# Minibinder replacements against a phage-related protein from Pseudomonadota

Target, a phage-related protein or one domain of it: MKKLQAKFYRTQGGIEPAREFLKELDPLDRKTVGADVATVEFGWPVGMPTCRPLGNGLWEVRSRISNGRIVRVIFCIADEAMVLLHGFVKKSQKTPKTDLDLAKSRKKEMEK

Starting minibinder: MDLDNMSDDELAKEFIKLAKKEIKTKNKKIKKKLLKKMFKIYKRLKGYSSPPFDIFEEDPEFKKLQ

Modelled complex:
Amino acid sequence: MKKLQAKFYRTQGGIEPAREFLKELDPLDRKTVGADVATVEFGWPVGMPTCRPLGNGLWEVRSRISNGRIVRVIFCIADEAMVLLHGFVKKSQKTPKTDLDLAKSRKKEMEK
Amino acid sequence: MDLDNMSDDELAKEFIKLAKKEIKTKNKKIKKKLLKKMFKIYKRLKGYSSPPFDIFEEDPEFKKLQ
């Protein structure tokens, strides 16, 4: 029934950056993101507006949170896991290059 | 609702359904009732590791139930 298993990417130092990002959100916003991640876990593949392909094996989960902001969590898929690489809050017209590059770097590090 | 007869996947789906309701509800009394139902499901899913459940563990009102 569950299509993917969500996991947090973990650095060599044991830090899970996406988890730390989510812990900084207000409780209501954090729950909203968690519910959207779970929706992807059970419903993969999931299309717009919840999930958007970014290319290079990356996707993002988009969650509309308080104050008109959008949380974006970039993930990749490995061995039936959706690995949560990077989370950020931005109401931008496109995914910022710095956030995309960070996610690409983490995906490459995970694949070693 | 009969939680004892639900599979882990059914319990997880019910938890998410309740979470979405709790998120949308403004009435604090109703939110508290939903959180209590979610906690009962959460306790039955103690082997079920997933970031959404980890995230809900950190909710201040949810932590009070533990």

All structures and binding changes here were predicted by computer for each mutant, and none was measured.

## 1. D9I

Binder D9, in helix 1, rested against target M1. Once D9I was in the sequence, predicted affinity was lower, and the starting design was kept. The mutant had no reliable bound structure. This position may prefer a polar side chain, though the single contact with M1 did not explain why.

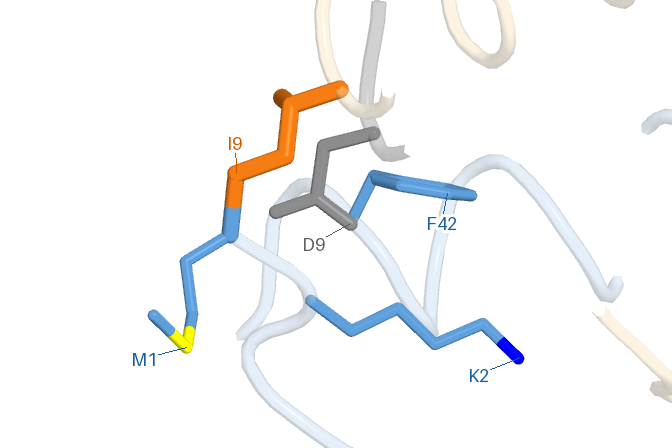
D9I near target M1, K2 and F42, with the old side chain gray, the new one orange and target residues blue. Only one of the repeated predictions is pictured each time, with dashes for its possible hydrogen bonds; the description keeps to bonds found in a majority of the models.

## 2. I16A + E22H + Y48W + P52Q

In binder helix 1, I16 touched target A38 and E22 formed a salt bridge with target K31. Loop residue Y48 hydrogen-bonded to target K2, and P52 in helix 3 lay against target G34, V37, A38 and E41.

For this mutant, predicted binding was lower, so it was dropped. Its placement on the target was uncertain. Less nonpolar surface facing A38 and the loss of an acid beside K31 were both possible causes.

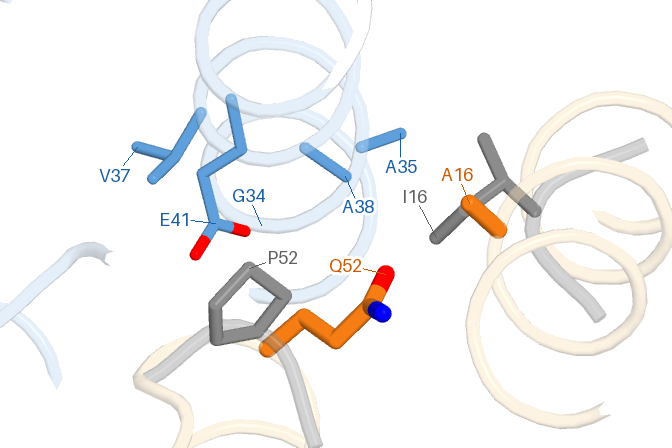
P52Q and I16A with target G34, A35, V37, A38 and E41.

## 3. L35Q + D54N

Binder L35, in helix 2, had no lasting target contact, while D54 in helix 3 formed a salt bridge with target R19. Modelling placed the pair below the starting design, which stayed. No dependable complex emerged. Asparagine lacks the charge that paired with R19, but glutamine at 35 could also have unsettled the binder's fold.

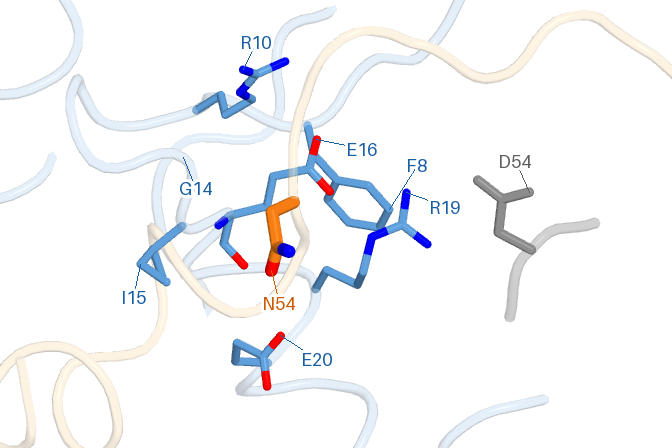
D54N, overlaid on the earlier design's pose, with target F8, R10, E16 and R19.

## 4. I16V + K31R

Binder I16 touched target A38, and binder K31 in helix 2 sat near the like-charged target K31. With both replacements in place, predicted affinity was about the same, and neither was kept. V16 touched target A35 and A38, so a smaller nonpolar residue apparently sufficed. Binder R31 still held a positive charge near the target lysine.

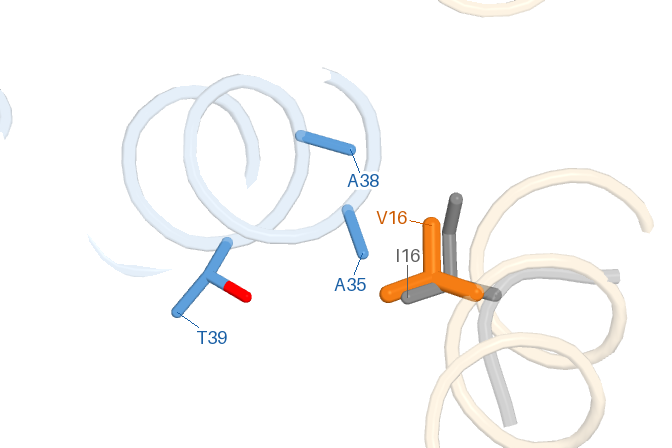
I16V with target A35, A38 and T39.

## 5. E22D + I55F + F56H + E58A

Binder E22 paired with target K31. In helix 3, I55 lay against target L22 and R30, F56 touched target K31, and the backbone of E58 hydrogen-bonded to target R30.

Computed binding was lower for this set, and it was discarded. The binding mode was unresolved. A shorter acid at 22 and altered shapes at 55 and 56 may together have spoiled the fit around target R30 and K31.

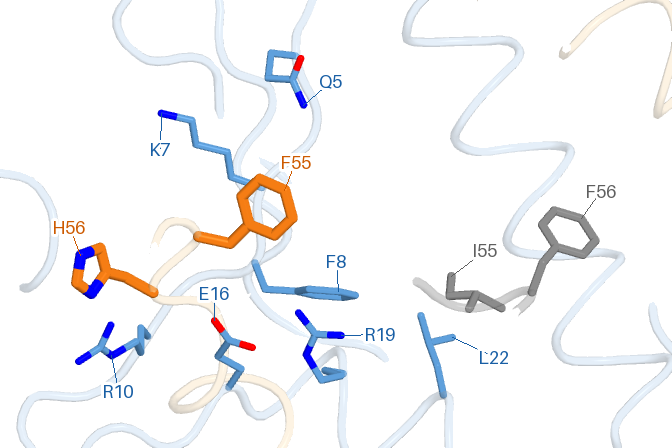
I55F and F56H, overlaid on the earlier design's pose, with target F8, R19 and L22.

## 6. I23L + S49K + D54N + E58F

Binder I23, in helix 1, touched target L28 and K31. The backbones of loop residue S49 and of E58 hydrogen-bonded to target Q5 and R30 respectively, and D54 paired with target R19.

The prediction put this mutant below the starting design, and it was not kept. It could not be positioned reliably. The replacements added a positive charge and removed two acids facing a target surface rich in lysine and arginine, a plausible penalty.

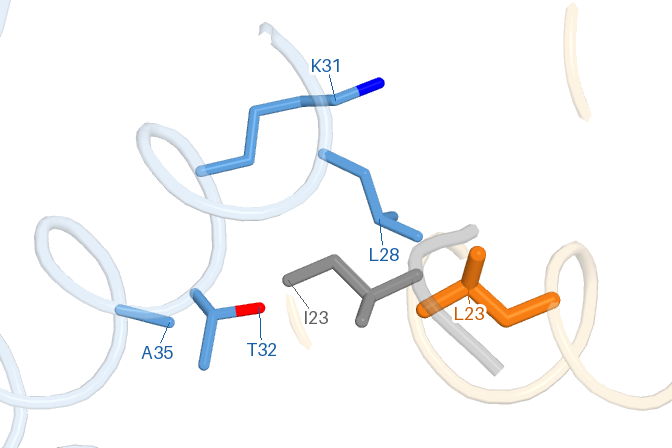
I23L, overlaid on the earlier design's pose, with target L28, K31, T32 and A35.

## 7. I23Q + S50E + P52V + D59Y

Binder I23 touched target L28 and K31, while P52 covered the patch around target G34 and A38. In the binder's loops, S50 hydrogen-bonded to target E41 and D59 formed a salt bridge with target K31.

Once these were introduced, expected affinity fell, so the starting design remained. No trustworthy bound structure was found. E50 may have repelled target E41, and Y59 could not supply the charge that had paired with target K31.

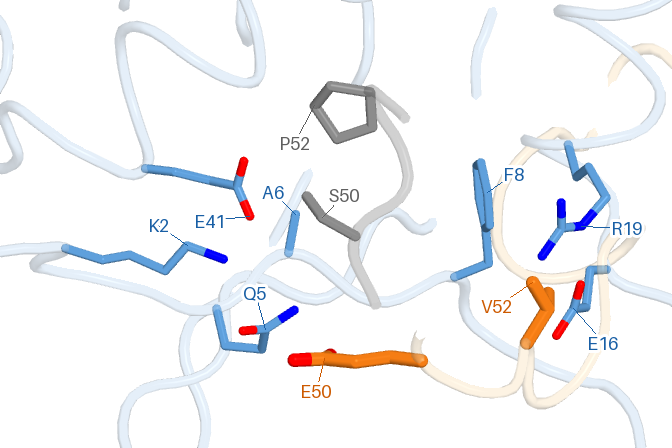
P52V and S50E, overlaid on the earlier design's pose, with target Q5, A6, F8 and E41.

## 8. K13M + I16V + K20M + P51R

Along binder helix 1, K13 touched target F42, I16 touched target A38, and K20 lay on target A35 while hydrogen-bonding to T39. P51, in helix 3, nestled against target A6, K7, F8 and L84.

For this combination, predicted binding was lower, and it was set aside. The complex was poorly defined. I16V had been tolerated in mutant 4, so likelier causes were a bulky, charged arginine in proline's largely nonpolar site or the loss of the polar tip at 20.

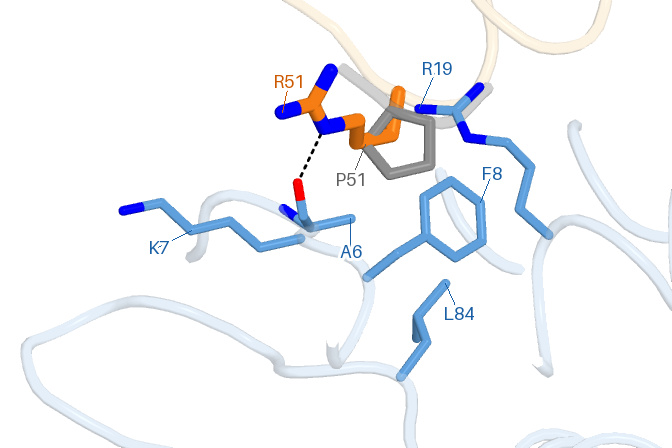
P51R with target A6, K7, F8, R19 and L84.

## 9. K20R + K32R

Binder K20 contacted target A35 and T39, whereas K32 in helix 2 made no steady contact. Modelling placed the pair above the starting design, making it the best design so far.

R20 kept both contacts and added a salt bridge with target D36 and a hydrogen bond to the A35 backbone. Binder D9 also gained a hydrogen bond to the target K2 backbone. Arginine's broad, hydrogen-bonding tip probably suited position 20, although R32, which still made no steady contact, was not tested separately.

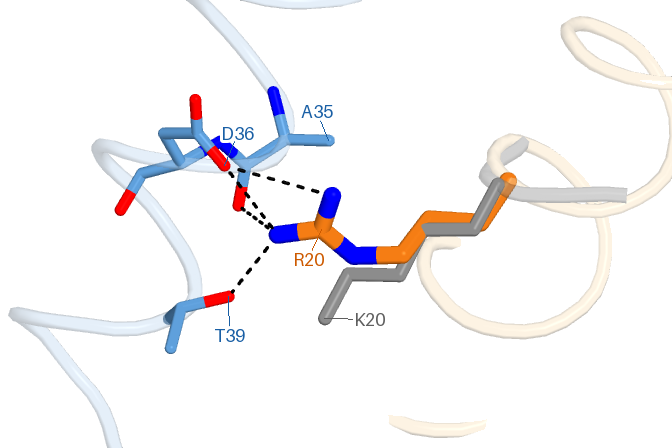
K20R with target A35, D36 and T39.

## 10. I16L

Binder I16 now touched target A35 and A38. With I16L, predicted affinity was essentially unchanged, so isoleucine stayed. Leucine touched the same alanines, while binder D9 lost its hydrogen bond to target K2 and D54 lost its packing against target R19. As with valine, the exact shape of the nonpolar side chain seemed to matter little.

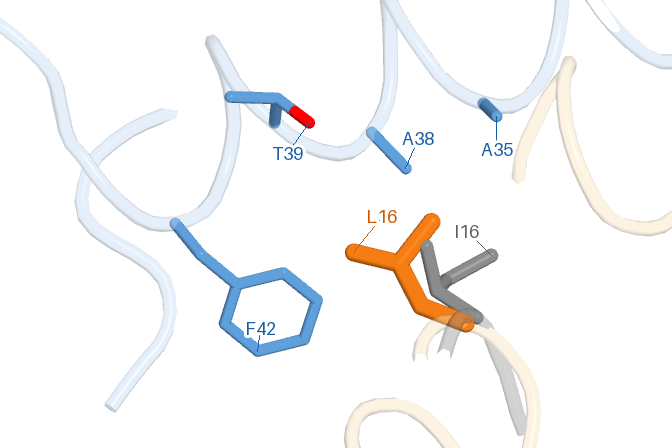
I16L with target A35, A38, T39 and F42.

## 11. P52L

Binder P52 lay against target G34, V37, A38 and E41. For P52L, predicted binding was much higher, and it became the best design so far.

L52 covered target G34, A35 and A38. Glycine and alanine leave room on a helix surface, which leucine probably filled better than proline. Elsewhere, binder Y48 traded its hydrogen bond to target K2 for contact with F42, and D9 left F42. D9 and S49 gained hydrogen bonds to the backbones of target M1 and K2 respectively, and the two K31 residues moved apart. Glutamine and valine at 52 had appeared only alongside other replacements, so their own effects were unknown.

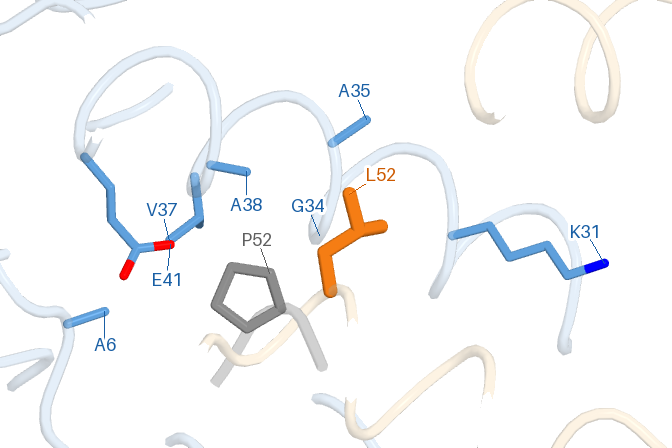
P52L with target G34, A35, V37, A38 and E41.

## 12. K13L + F39M + S49D + D54E

Binder K13 only grazed target F42, and F39 in helix 2 had no steady target contact. S49 made backbone hydrogen bonds to target K2 and Q5, and D54 paired with target R19.

The prediction put this mutant above the best design so far, and all four replacements were carried forward. L13 settled against target F42, as did D9. D49 kept the backbone bonds, added packing and a hydrogen bond with target Q5, and formed a salt bridge with target K7. E54 retained the R19 bridge, and M39 still had no steady contact. Better cover of F42 and the new charge pair were plausible contributors, though neither was isolated.

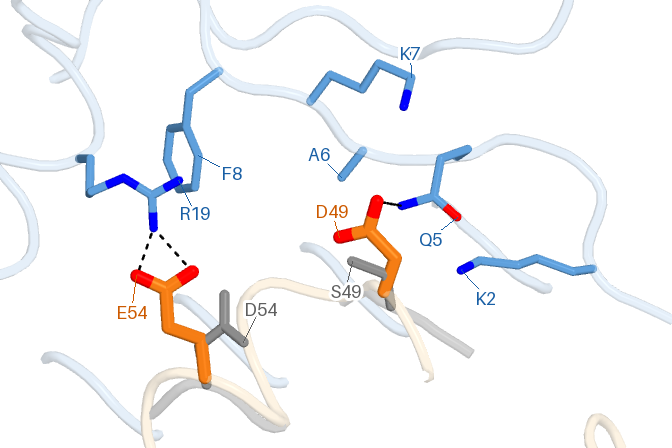
S49D and D54E with target K2, Q5, K7 and R19.

## 13. A12M

Binder A12, in helix 1, touched target F42. Once A12M was in the sequence, computed affinity was about the same, and alanine was retained. M12 also touched F42, but binder Y48 lost that contact, and the hydrogen bonds from D49's side chain to target Q5 and from S50 to target E41 disappeared. Those losses may have offset any benefit of the larger residue.

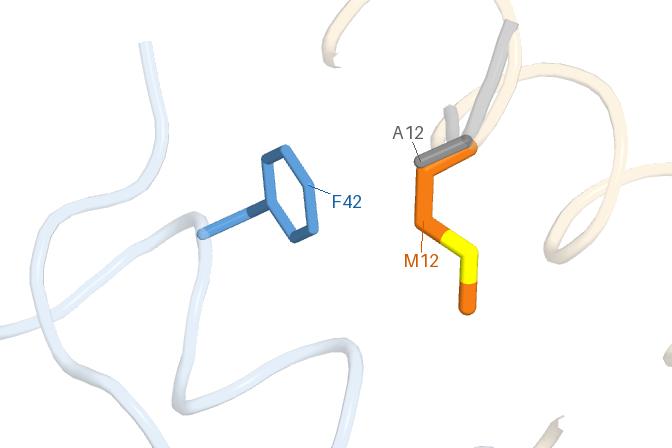
A12M with target F42.

## 14. K33E + K46P + F53L + F56Y

Binder F56 lay against target K31. K33 in helix 2, K46 in a loop and F53 in helix 3 had no lasting target contacts. For this set, modelled binding was higher, and it became the best design so far.

Y56 still touched target K31, and the other three made no steady contacts. Binder Y48 swapped target F42 for a hydrogen bond to K2, while D49's side chain and S50 lost their hydrogen bonds to target Q5 and E41. These contacts did not explain the gain, which might have come from reduced positive charge or a better-supported fold.

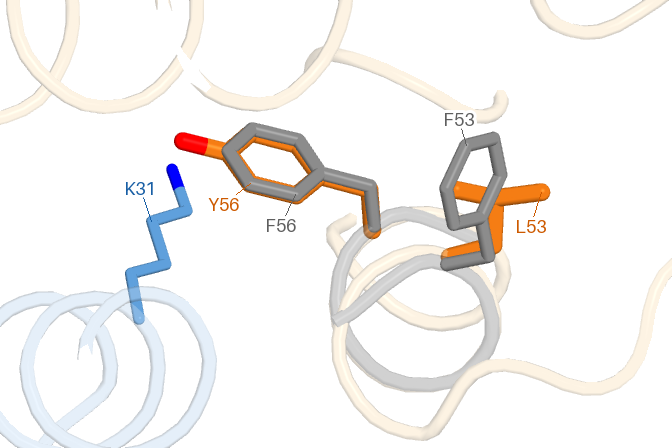
F56Y and F53L with target K31.

## 15. E22M + E54K + I55L + D59G

Binder E22 and D59 both formed salt bridges with target K31, E54 paired with target R19, and I55 touched target R30 and K31. Modelling placed this mutant far below the best design so far, and it was dropped. Its bound arrangement was uncertain. Removing the acidic partners of K31 and putting lysine opposite R19 probably undermined the charge match.

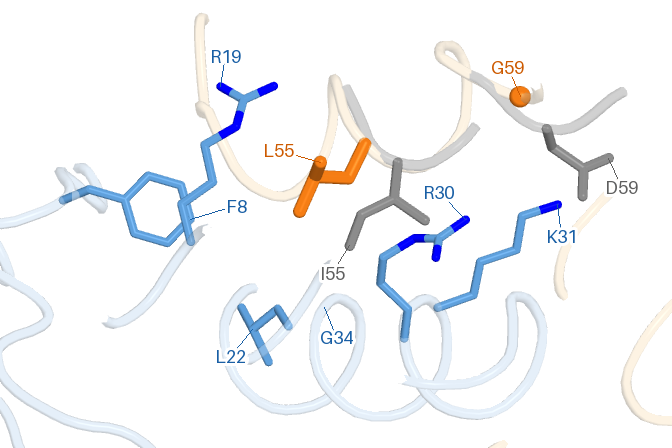
I55L and D59G with target R19, L22, R30 and K31.

## 16. D9I + L13W + I16Q + E22Y

Binder D9, L13 and I16 all touched target F42. D9 also touched target M1 and hydrogen-bonded to the K2 backbone, I16 touched target A38, and E22 paired with target K31.

With these replacements, predicted affinity was far lower, and none was kept. No convincing complex resulted. D9I had already been unfavorable alone, and here tryptophan may have crowded F42, glutamine made a nonpolar contact polar, and tyrosine removed a charge pair.

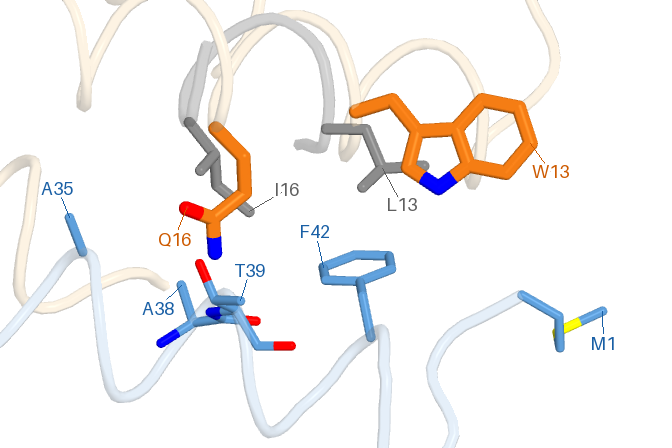
I16Q and L13W, overlaid on the earlier design's pose, with target A35, A38, T39 and F42.

## What the target wants from a binder

Mutant 14 was the best overall, combining the replacements of mutants 9, 11, 12 and 14. Its interface was modelled with confidence, and its predicted binding was far better than the starting design's.

Final sequence: MDLDNMSDDELALEFIKLARKEIKTKNKKIKRELLKKMMKIYKRLPGYDSPLLEIYEEDPEFKKLQ

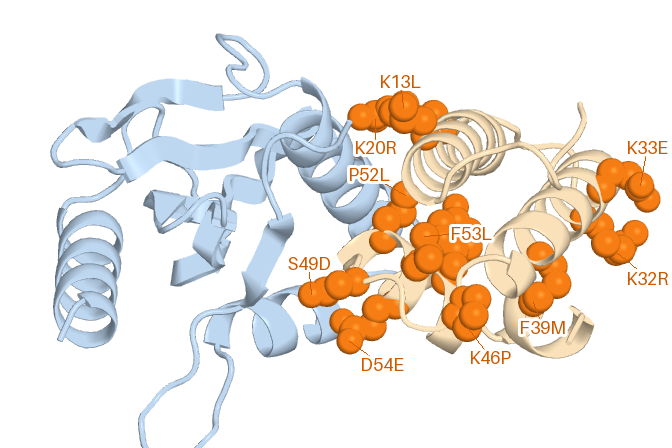
The final complex, with the target pale blue, the binder pale orange and side chains that differ from the start as orange spheres.

The predictions favored nonpolar cover for the target helix running from G34 to F42. Leucine at binder position 52, over target G34, A35 and A38, gave the clearest single gain. Binder A12, L13 and I16 gathered around target F42, with valine or leucine tolerated at 16 and no advantage from methionine at 12. Binder P51 covered target A6 and F8, while I23, I55 and Y56 packed around target K31.

Around these contacts, the predictions favored matching charges: binder acids at 22 and 59 for target K31, at 54 for R19 and at 49 for K7, with arginine at 20 for target D36 and T39. Aspartate at binder position 9 was preferred to isoleucine.

The changes to avoid appeared to be removing or reversing those acids and putting polar or charged side chains at binder positions 16, 51 and 52. Except for D9I, these warnings rested on mutants with several replacements, so each remained an inference.